The target is a helix-turn-helix domain-containing protein from Vibrio, and the sequence used here may be just one domain of it. Its site is mostly helical, combining a polar stretch near the N terminus, a short loop and a more hydrophobic surface toward the C terminus.

Target sequence: MQDVRTKAAQIQSATYRKQRASRLEQARITKGLSLQELADLIGMDRKTLSKVEQGESNVKAKDLELIALFTEQDIQWLMFGDVHKLRESAIKDDYHE

Starting design, an 83-residue minibinder: SEKEKRRLLARAAEFVLIFAYEVAEDDDFDESDLRLVIDGIMKQVEGVGNKEVMYYLEKIAEAKTFEELQKYVDKFLEVIEKQ

In silico complex, binder last:
Amino acid sequence: MQDVRTKAAQIQSATYRKQRASRLEQARITKGLSLQELADLIGMDRKTLSKVEQGESNVKAKDLELIALFTEQDIQWLMFGDVHKLRESAIKDDYHE
Amino acid sequence: SEKEKRRLLARAAEFVLIFAYEVAEDDDFDESDLRLVIDGIMKQVEGVGNKEVMYYLEKIAEAKTFEELQKYVDKFLEVIEKQ
Repeated sequence: MQDVRTKAAQIQSATYRKQRASRLEQARITKGLSLQELADLIGMDRKTLSKVEQGESNVKAKDLELIALFTEQDIQWLMFGDVHKLRESAIKDDYHE
Repeated sequence: SEKEKRRLLARAAEFVLIFAYEVAEDDDFDESDLRLVIDGIMKQVEGVGNKEVMYYLEKIAEAKTFEELQKYVDKFLEVIEKQ
């Protein structure tokens, strides 16, 4: 019997995959590329790219690097979203507030 | 602040745990995906994580098997809990 923590981690992983997929789709649309155009640029099948953008398939590192290149997006933002806000808060000078 | 530093390190631990489970479910253990993700996490905690945090993140990035990955993820989580 699979324990509750393992199942919760699997659900959380799917959630992050869908959020990442949404950013991948947004990046392509913002650049003005069709699914077929981006798929051709990165050497991926159009149906596979569609599944990646819908969170139904994971994205490989080489493909993510190419997507970042051709959409002109920060690969860190594509992977993790807007974590910069948390980092900015964490590295602010600590006057022991 | 120390509170915000802890939140950033906790978020990094969440990313490590999530990606460790994604790798464990993949039939093909892909070193480049692991390195890409961990290098990104190391950038996010740069200047906040101490030497132990950064050491174990590097060991995770170097993992070649699921057993190695699980071992160093466990050690990393222990370090995060210590602050």

The binder meets this site mainly through its first two helices, and every mutation below is in the binder. All structures and outcomes here are computed, so they are plausible predictions that no experiment has checked.

Problem: What happens if the first helix takes E22R and D26P?

Solution: The variant is predicted to bind far worse than the start. Binder Glu22 originally hydrogen-bonds to target Ser13 and forms a salt bridge with target Arg20, while binder Asp26 pairs with target Lys60. No reliable pose emerges after the change. Arginine may repel this basic surface, and proline may disturb the helix.

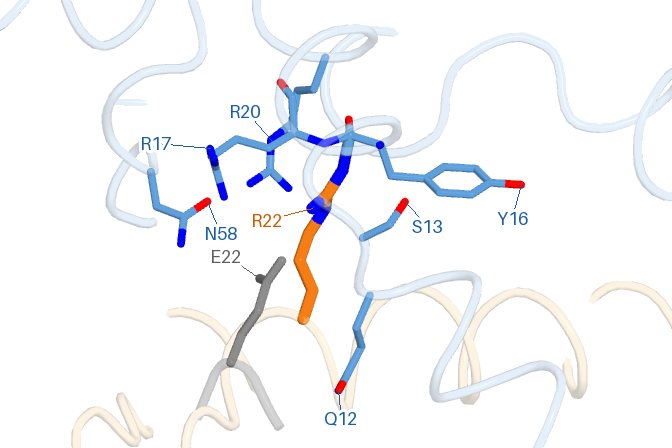
E22R is shown near target Ser13, Arg17 and Arg20, with the old side chain gray, the new one orange and target residues blue. Dashes in these pictures mark polar contacts in a single prediction; the text goes by what most predictions agree on, which may be fewer bonds.

Problem: How about R7V in the first helix with G40L in the second?

Solution: Predicted binding is about the same, so the start remains the best design so far. Binder Val7 rests on target Leu86, as the arginine does. Binder Gly40 only grazes the target, whereas leucine reaches target Ile75, Gln76, Met79 and Phe80. The added contacts bring no evident net gain.

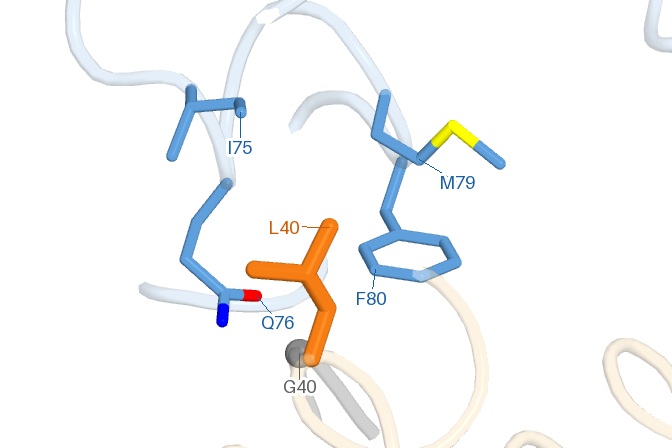
G40L is shown with target Ile75, Gln76, Met79 and Phe80.

Problem: What follows from I18F in the first helix and L36P in the second?

Solution: This pair is predicted to bind far worse. Binder Ile18 lies against target Gln12, Ser13 and Tyr16, and binder Leu36 against target Ala61, Ile75 and Met79. The variant cannot be placed with confidence. Proline probably disrupts the second helix, though the bulky phenylalanine could also contribute.

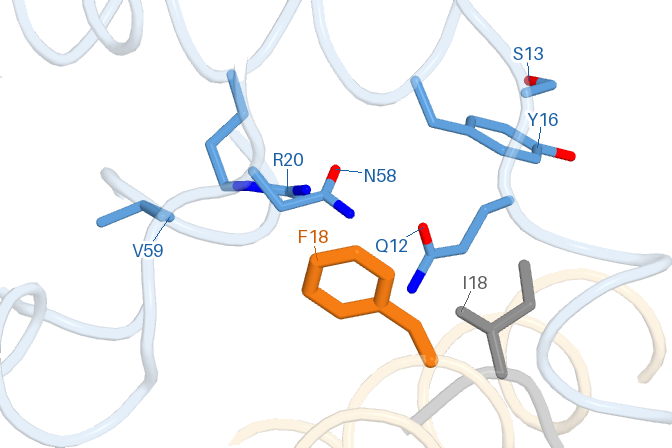
I18F appears beside target Gln12, Ser13 and Tyr16.

Problem: Suppose the first helix receives I18R and E25K. What then?

Solution: Much worse binding is predicted, and the new contacts are uncertain. The mutations replace the binder's nonpolar Ile18 and its Glu25, which hydrogen-bonds to target Gln10. Added positive charge may suit this already basic region poorly.

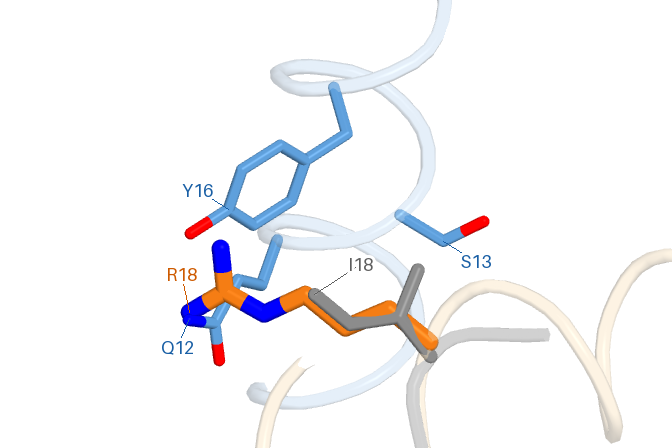
I18R, laid onto the earlier design's pose, is shown with target Gln12, Ser13 and Tyr16.

Problem: How do L8I and I18V, both in the first helix, compare with the start?

Solution: They are predicted to bind worse, without a dependable pose. Binder Leu8 originally sits against target Leu86, Arg87 and Ala90. Isoleucine branches closer to the backbone and may fit there less well, while valine trims binder position 18. This variant cannot separate the two effects.

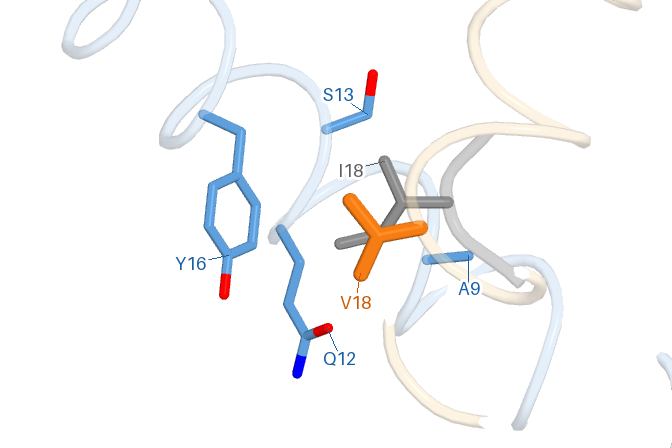
I18V is shown among target Ala9, Gln12, Ser13 and Tyr16.

Problem: What if E25Q and D26N turn two first-helix acids into amides?

Solution: The prediction is worse binding, with the binder's placement unclear. Amides can still hydrogen-bond, but asparagine cannot reproduce the salt bridge from binder Asp26 to target Lys60. Negative charge may therefore be useful here.

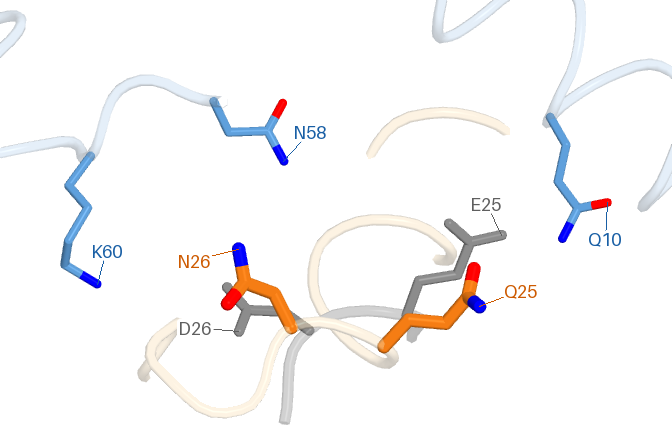
E25Q and D26N appear with target Gln10, Asn58 and Lys60.

Problem: What do E4A and E22L do in the first helix?

Solution: The variant is predicted to bind far worse and has no trustworthy pose. Alanine shortens binder Glu4, which lies against target Ser89 and Ala90. Leucine's side chain can supply neither the hydrogen bond to target Ser13 nor the salt bridge to target Arg20, a plausible cost.

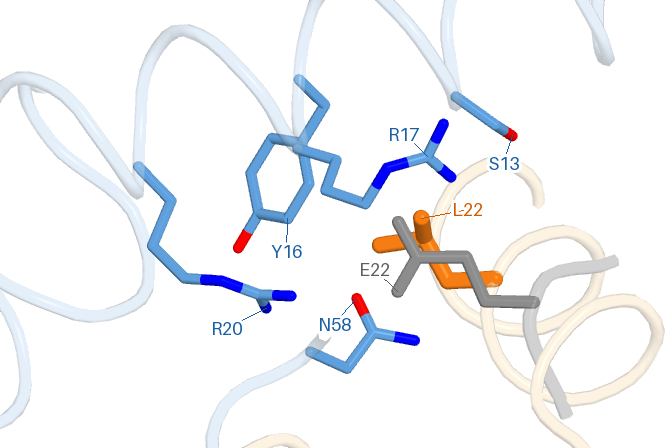
E22L is shown near target Ser13, Arg17 and Arg20.

Problem: And E22H, together with I41L in the second helix?

Solution: Again the design is predicted to bind far worse, leaving its contacts unresolved. Histidine can hydrogen-bond but lacks the negative charge that target Arg20 seems to favor. Binder Ile41 touches target Phe80, so reshaping that side chain may matter too.

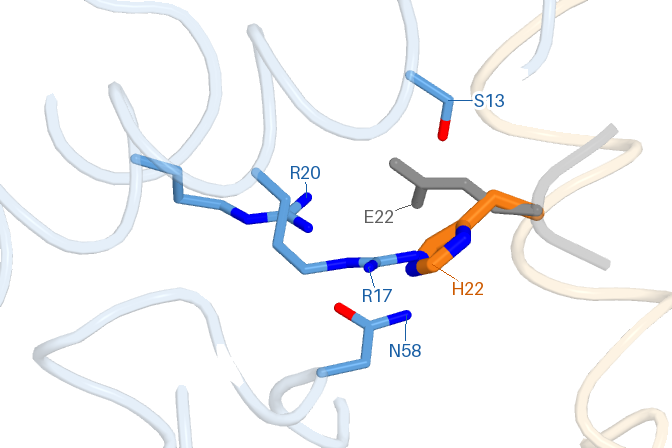
E22H, overlaid on the earlier design's pose, is shown with target Ser13, Arg17, Arg20 and Asn58.

Problem: Where do E22D and L36M leave the design?

Solution: It is predicted to bind about as well as the start, and neither mutation is kept. Binder Asp22 retains the hydrogen bond to target Ser13, adds one to target Asn58 and pairs with target Arg17 instead of Arg20. Binder Met36 keeps target Ala61 and Met79, trading Ile75 for Leu64. Preserving an acid and a hydrophobic side chain likely explains the tolerance.

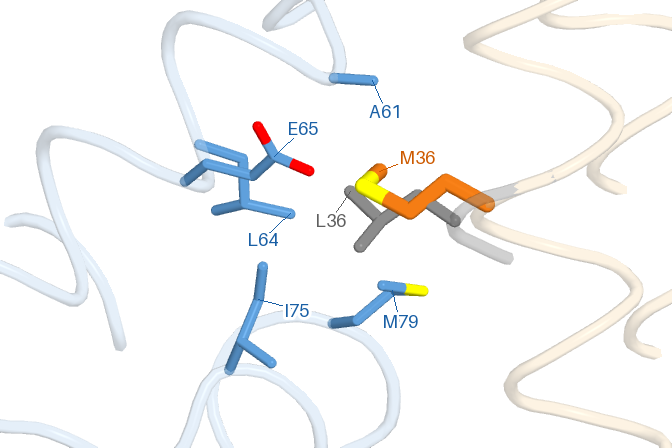
L36M is shown among target Ala61, Leu64, Ile75 and Met79.

Problem: What comes of L36K and V45E in the second helix?

Solution: Far worse binding is predicted, with no convincing arrangement of the complex. Lysine brings charge to where binder Leu36 meets target Ile75 and Met79, probably an unfavorable exchange. Binder Val45 only brushes target Arg87, so contacts say little about its share.

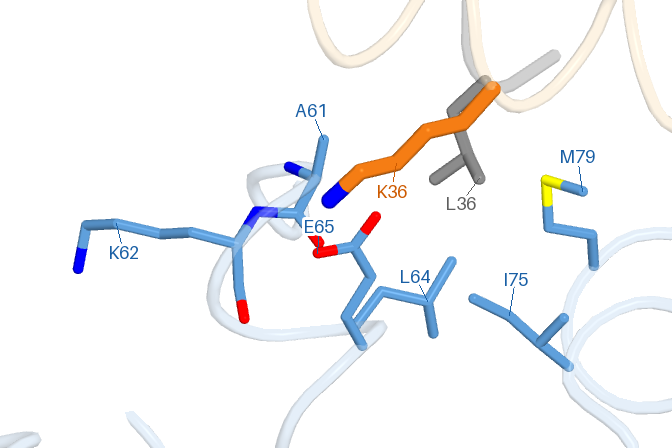
L36K, placed on the earlier design's pose, appears with target Ala61, Ile75 and Met79.

Problem: How does the first helix respond to E4R with E22R?

Solution: This variant is predicted to bind much worse, and its pose is doubtful. Both charges reverse, one beside target Ser89 and Ala90, the other facing target Arg20. Every variant removing the acid at binder position 22 has fared badly, although always with a second mutation present.

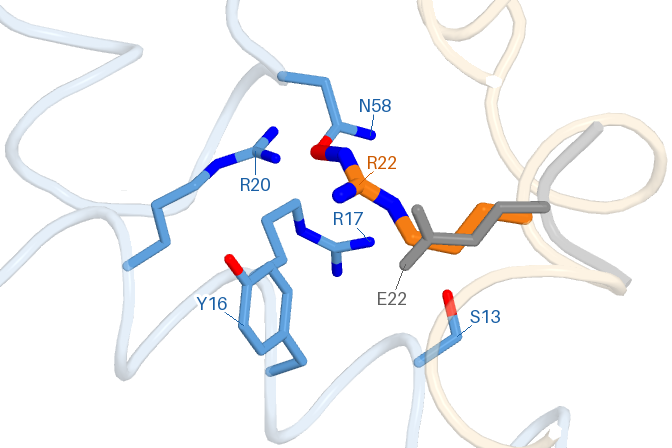
E22R appears beside target Ser13, Arg17, Arg20 and Asn58.

Problem: What about I18V with its first-helix neighbor F19Y?

Solution: The pair is predicted to bind far better and becomes the best design so far. Binder Val18 keeps the contacts with target Gln12, Ser13 and Tyr16. Binder Phe19 touches target Phe80, yet its tyrosine replacement has no consistent target partner. Nearby, binder Leu17 now meets target Ala9, and binder Tyr21 meets target Gln10 and Ser13, suggesting that the helix settles differently. Since I18V also appears in the poorer variant with L8I, its partner mutation seems to matter, but neither change is tested alone.

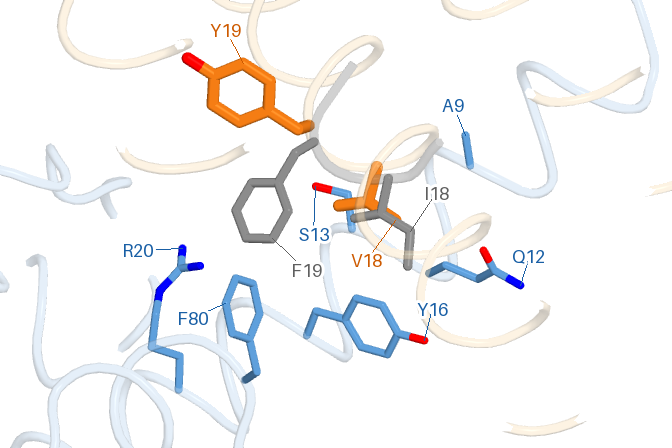
I18V and F19Y are shown with target Gln12, Ser13, Tyr16 and Phe80.

Problem: With I18V and F19Y carried forward, what do V18K and the second-helix mutation Q44W do?

Solution: They are predicted to bind far worse than the best design so far, and no clear pose results. Binder Gln44 hydrogen-bonds to target Gln76, lies against target Phe80 and Val83, and bonds through its backbone to target Arg87. Tryptophan may crowd that spot, while lysine puts charge where valine fits.

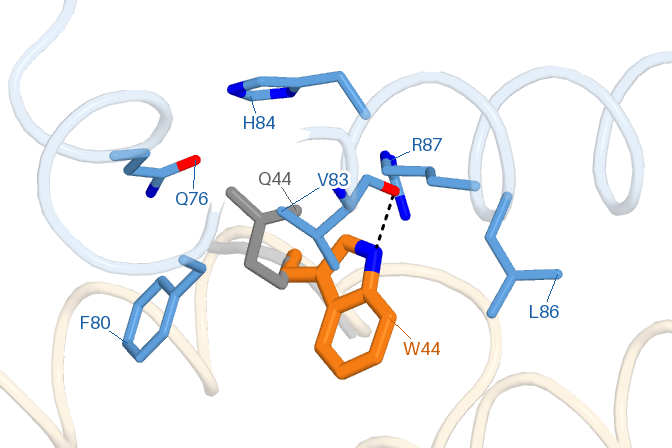
Q44W is shown among target Gln76, Phe80, Val83 and Arg87.

Problem: What if the same positions take V18P and Q44E?

Solution: Predicted binding is again far worse, with the interface undetermined. Proline may kink the first helix where it meets target Tyr16. Glutamate keeps glutamine's shape, but loses its side-chain hydrogen-bond donor and puts charge beside target Phe80.

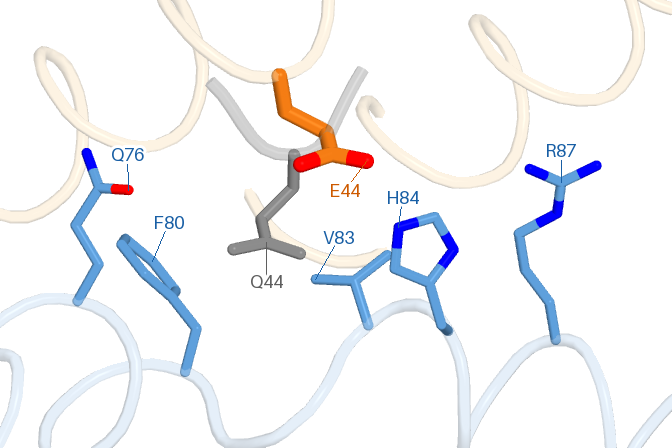
Q44E appears with target Gln76, Phe80, Val83 and Arg87.

Problem: How do K43M and V45E fare in the second helix?

Solution: The variant is predicted to bind far worse and cannot be positioned reliably. Binder Lys43 and Val45 only skim the target, around its Gln76 and Arg87, so contacts do not explain the drop. V45E is common to two poor variants, which makes it a suspect.

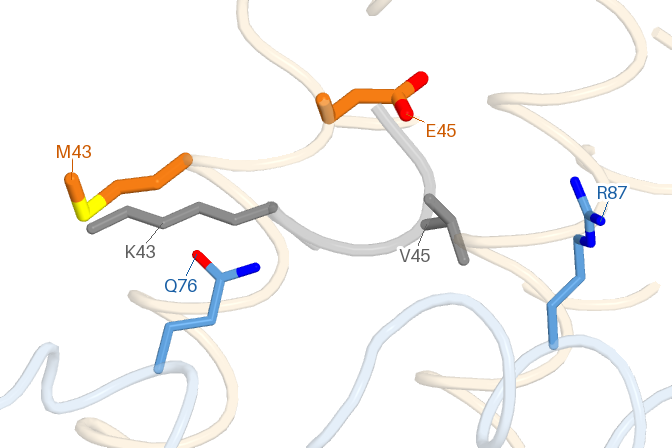
K43M and V45E are shown near target Gln76 and Arg87.

Problem: What is the effect of pairing E22D with Q44K?

Solution: Much worse binding is expected, with no settled pose. In the best design so far, binder Glu22 touches and hydrogen-bonds to target Ser13. Aspartate is tolerated in the earlier variant with L36M, so suspicion falls on lysine near target Phe80 and Arg87, though the background sequence now differs.

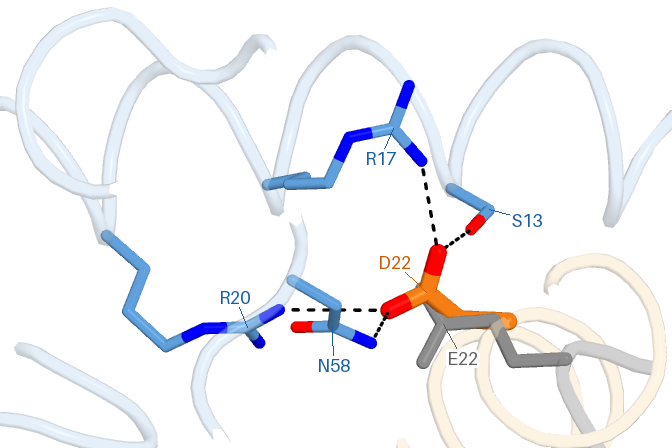
E22D is shown with target Ser13, Arg17, Arg20 and Asn58.

Problem: What happens with R11F and F15Y, a turn apart in the first helix?

Solution: This variant is predicted to bind better, and both mutations are kept. Binder Arg11 touches target Val83, while phenylalanine reaches target Phe80 as well. Binder Tyr15 preserves the ring contacts with target Tyr16 and Phe80 and adds hydrogen bonds to target Arg20 and the backbone of target Met79. Meanwhile, target Asn58 switches its hydrogen bond from binder Asp26 to binder Glu22. The extra nonpolar contact, the new hydroxyl or both may account for the gain.

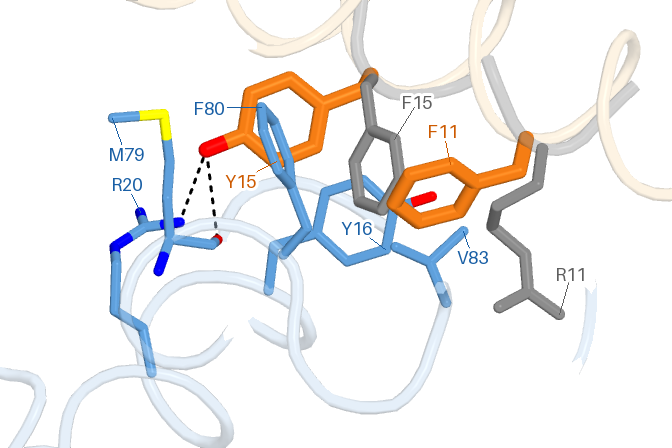
F15Y and R11F appear with target Tyr16, Arg20, Met79, Phe80 and Val83.

Problem: From that design, what do L8F in the first helix and I41V in the second produce?

Solution: The result is predicted to bind far worse, and its contacts cannot be trusted. Binder Leu8 fits against target Leu86 and Arg87, where a ring may be too bulky. Shortening binder Ile41 could also loosen its contact with target Phe80.

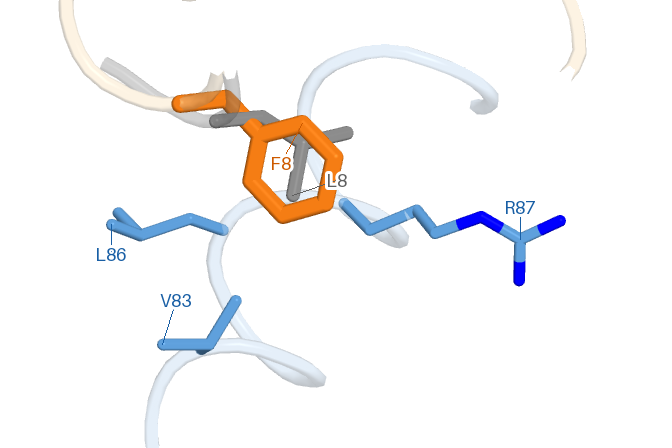
L8F is shown beside target Val83, Leu86 and Arg87.

The best design overall carries R11F, F15Y, I18V and F19Y. It is predicted to bind far better than the start, with a confidently modelled interface.

Final sequence: SEKEKRRLLAFAAEYVLVYAYEVAEDDDFDESDLRLVIDGIMKQVEGVGNKEVMYYLEKIAEAKTFEELQKYVDKFLEVIEKQ

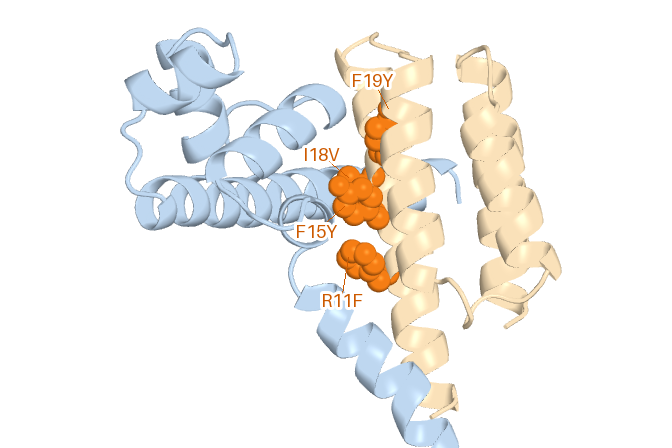
The whole final complex is shown with the target pale blue, the binder pale orange and the side chains that differ from the start as orange spheres.

What, then, does this target want? The predictions favor nonpolar cover for target Phe80, Val83 and Leu86, supplied by binder Leu8, Phe11 and Ile41, with binder Tyr15 and Gln44 combining packing and hydrogen bonds. Along the target's N-terminal helix, they favor a compact hydrophobic residue at binder position 18, best as valine accompanied by Tyr19, and an acid at binder position 22. Binder position 36 suits leucine or, apparently, methionine, and the final model places binder Asp28, Asp30 and Asp33 around target Lys60.

Because the mutations come in pairs, individual preferences remain inferences. With that limit, the predictions argue against prolines in the binder's interface helices, removing its acids at positions 22, 25 and 26, reshaping its Leu8 or Ile41, replacing its Gln44, and introducing positive charge at positions 18 and 36 or glutamate at position 45.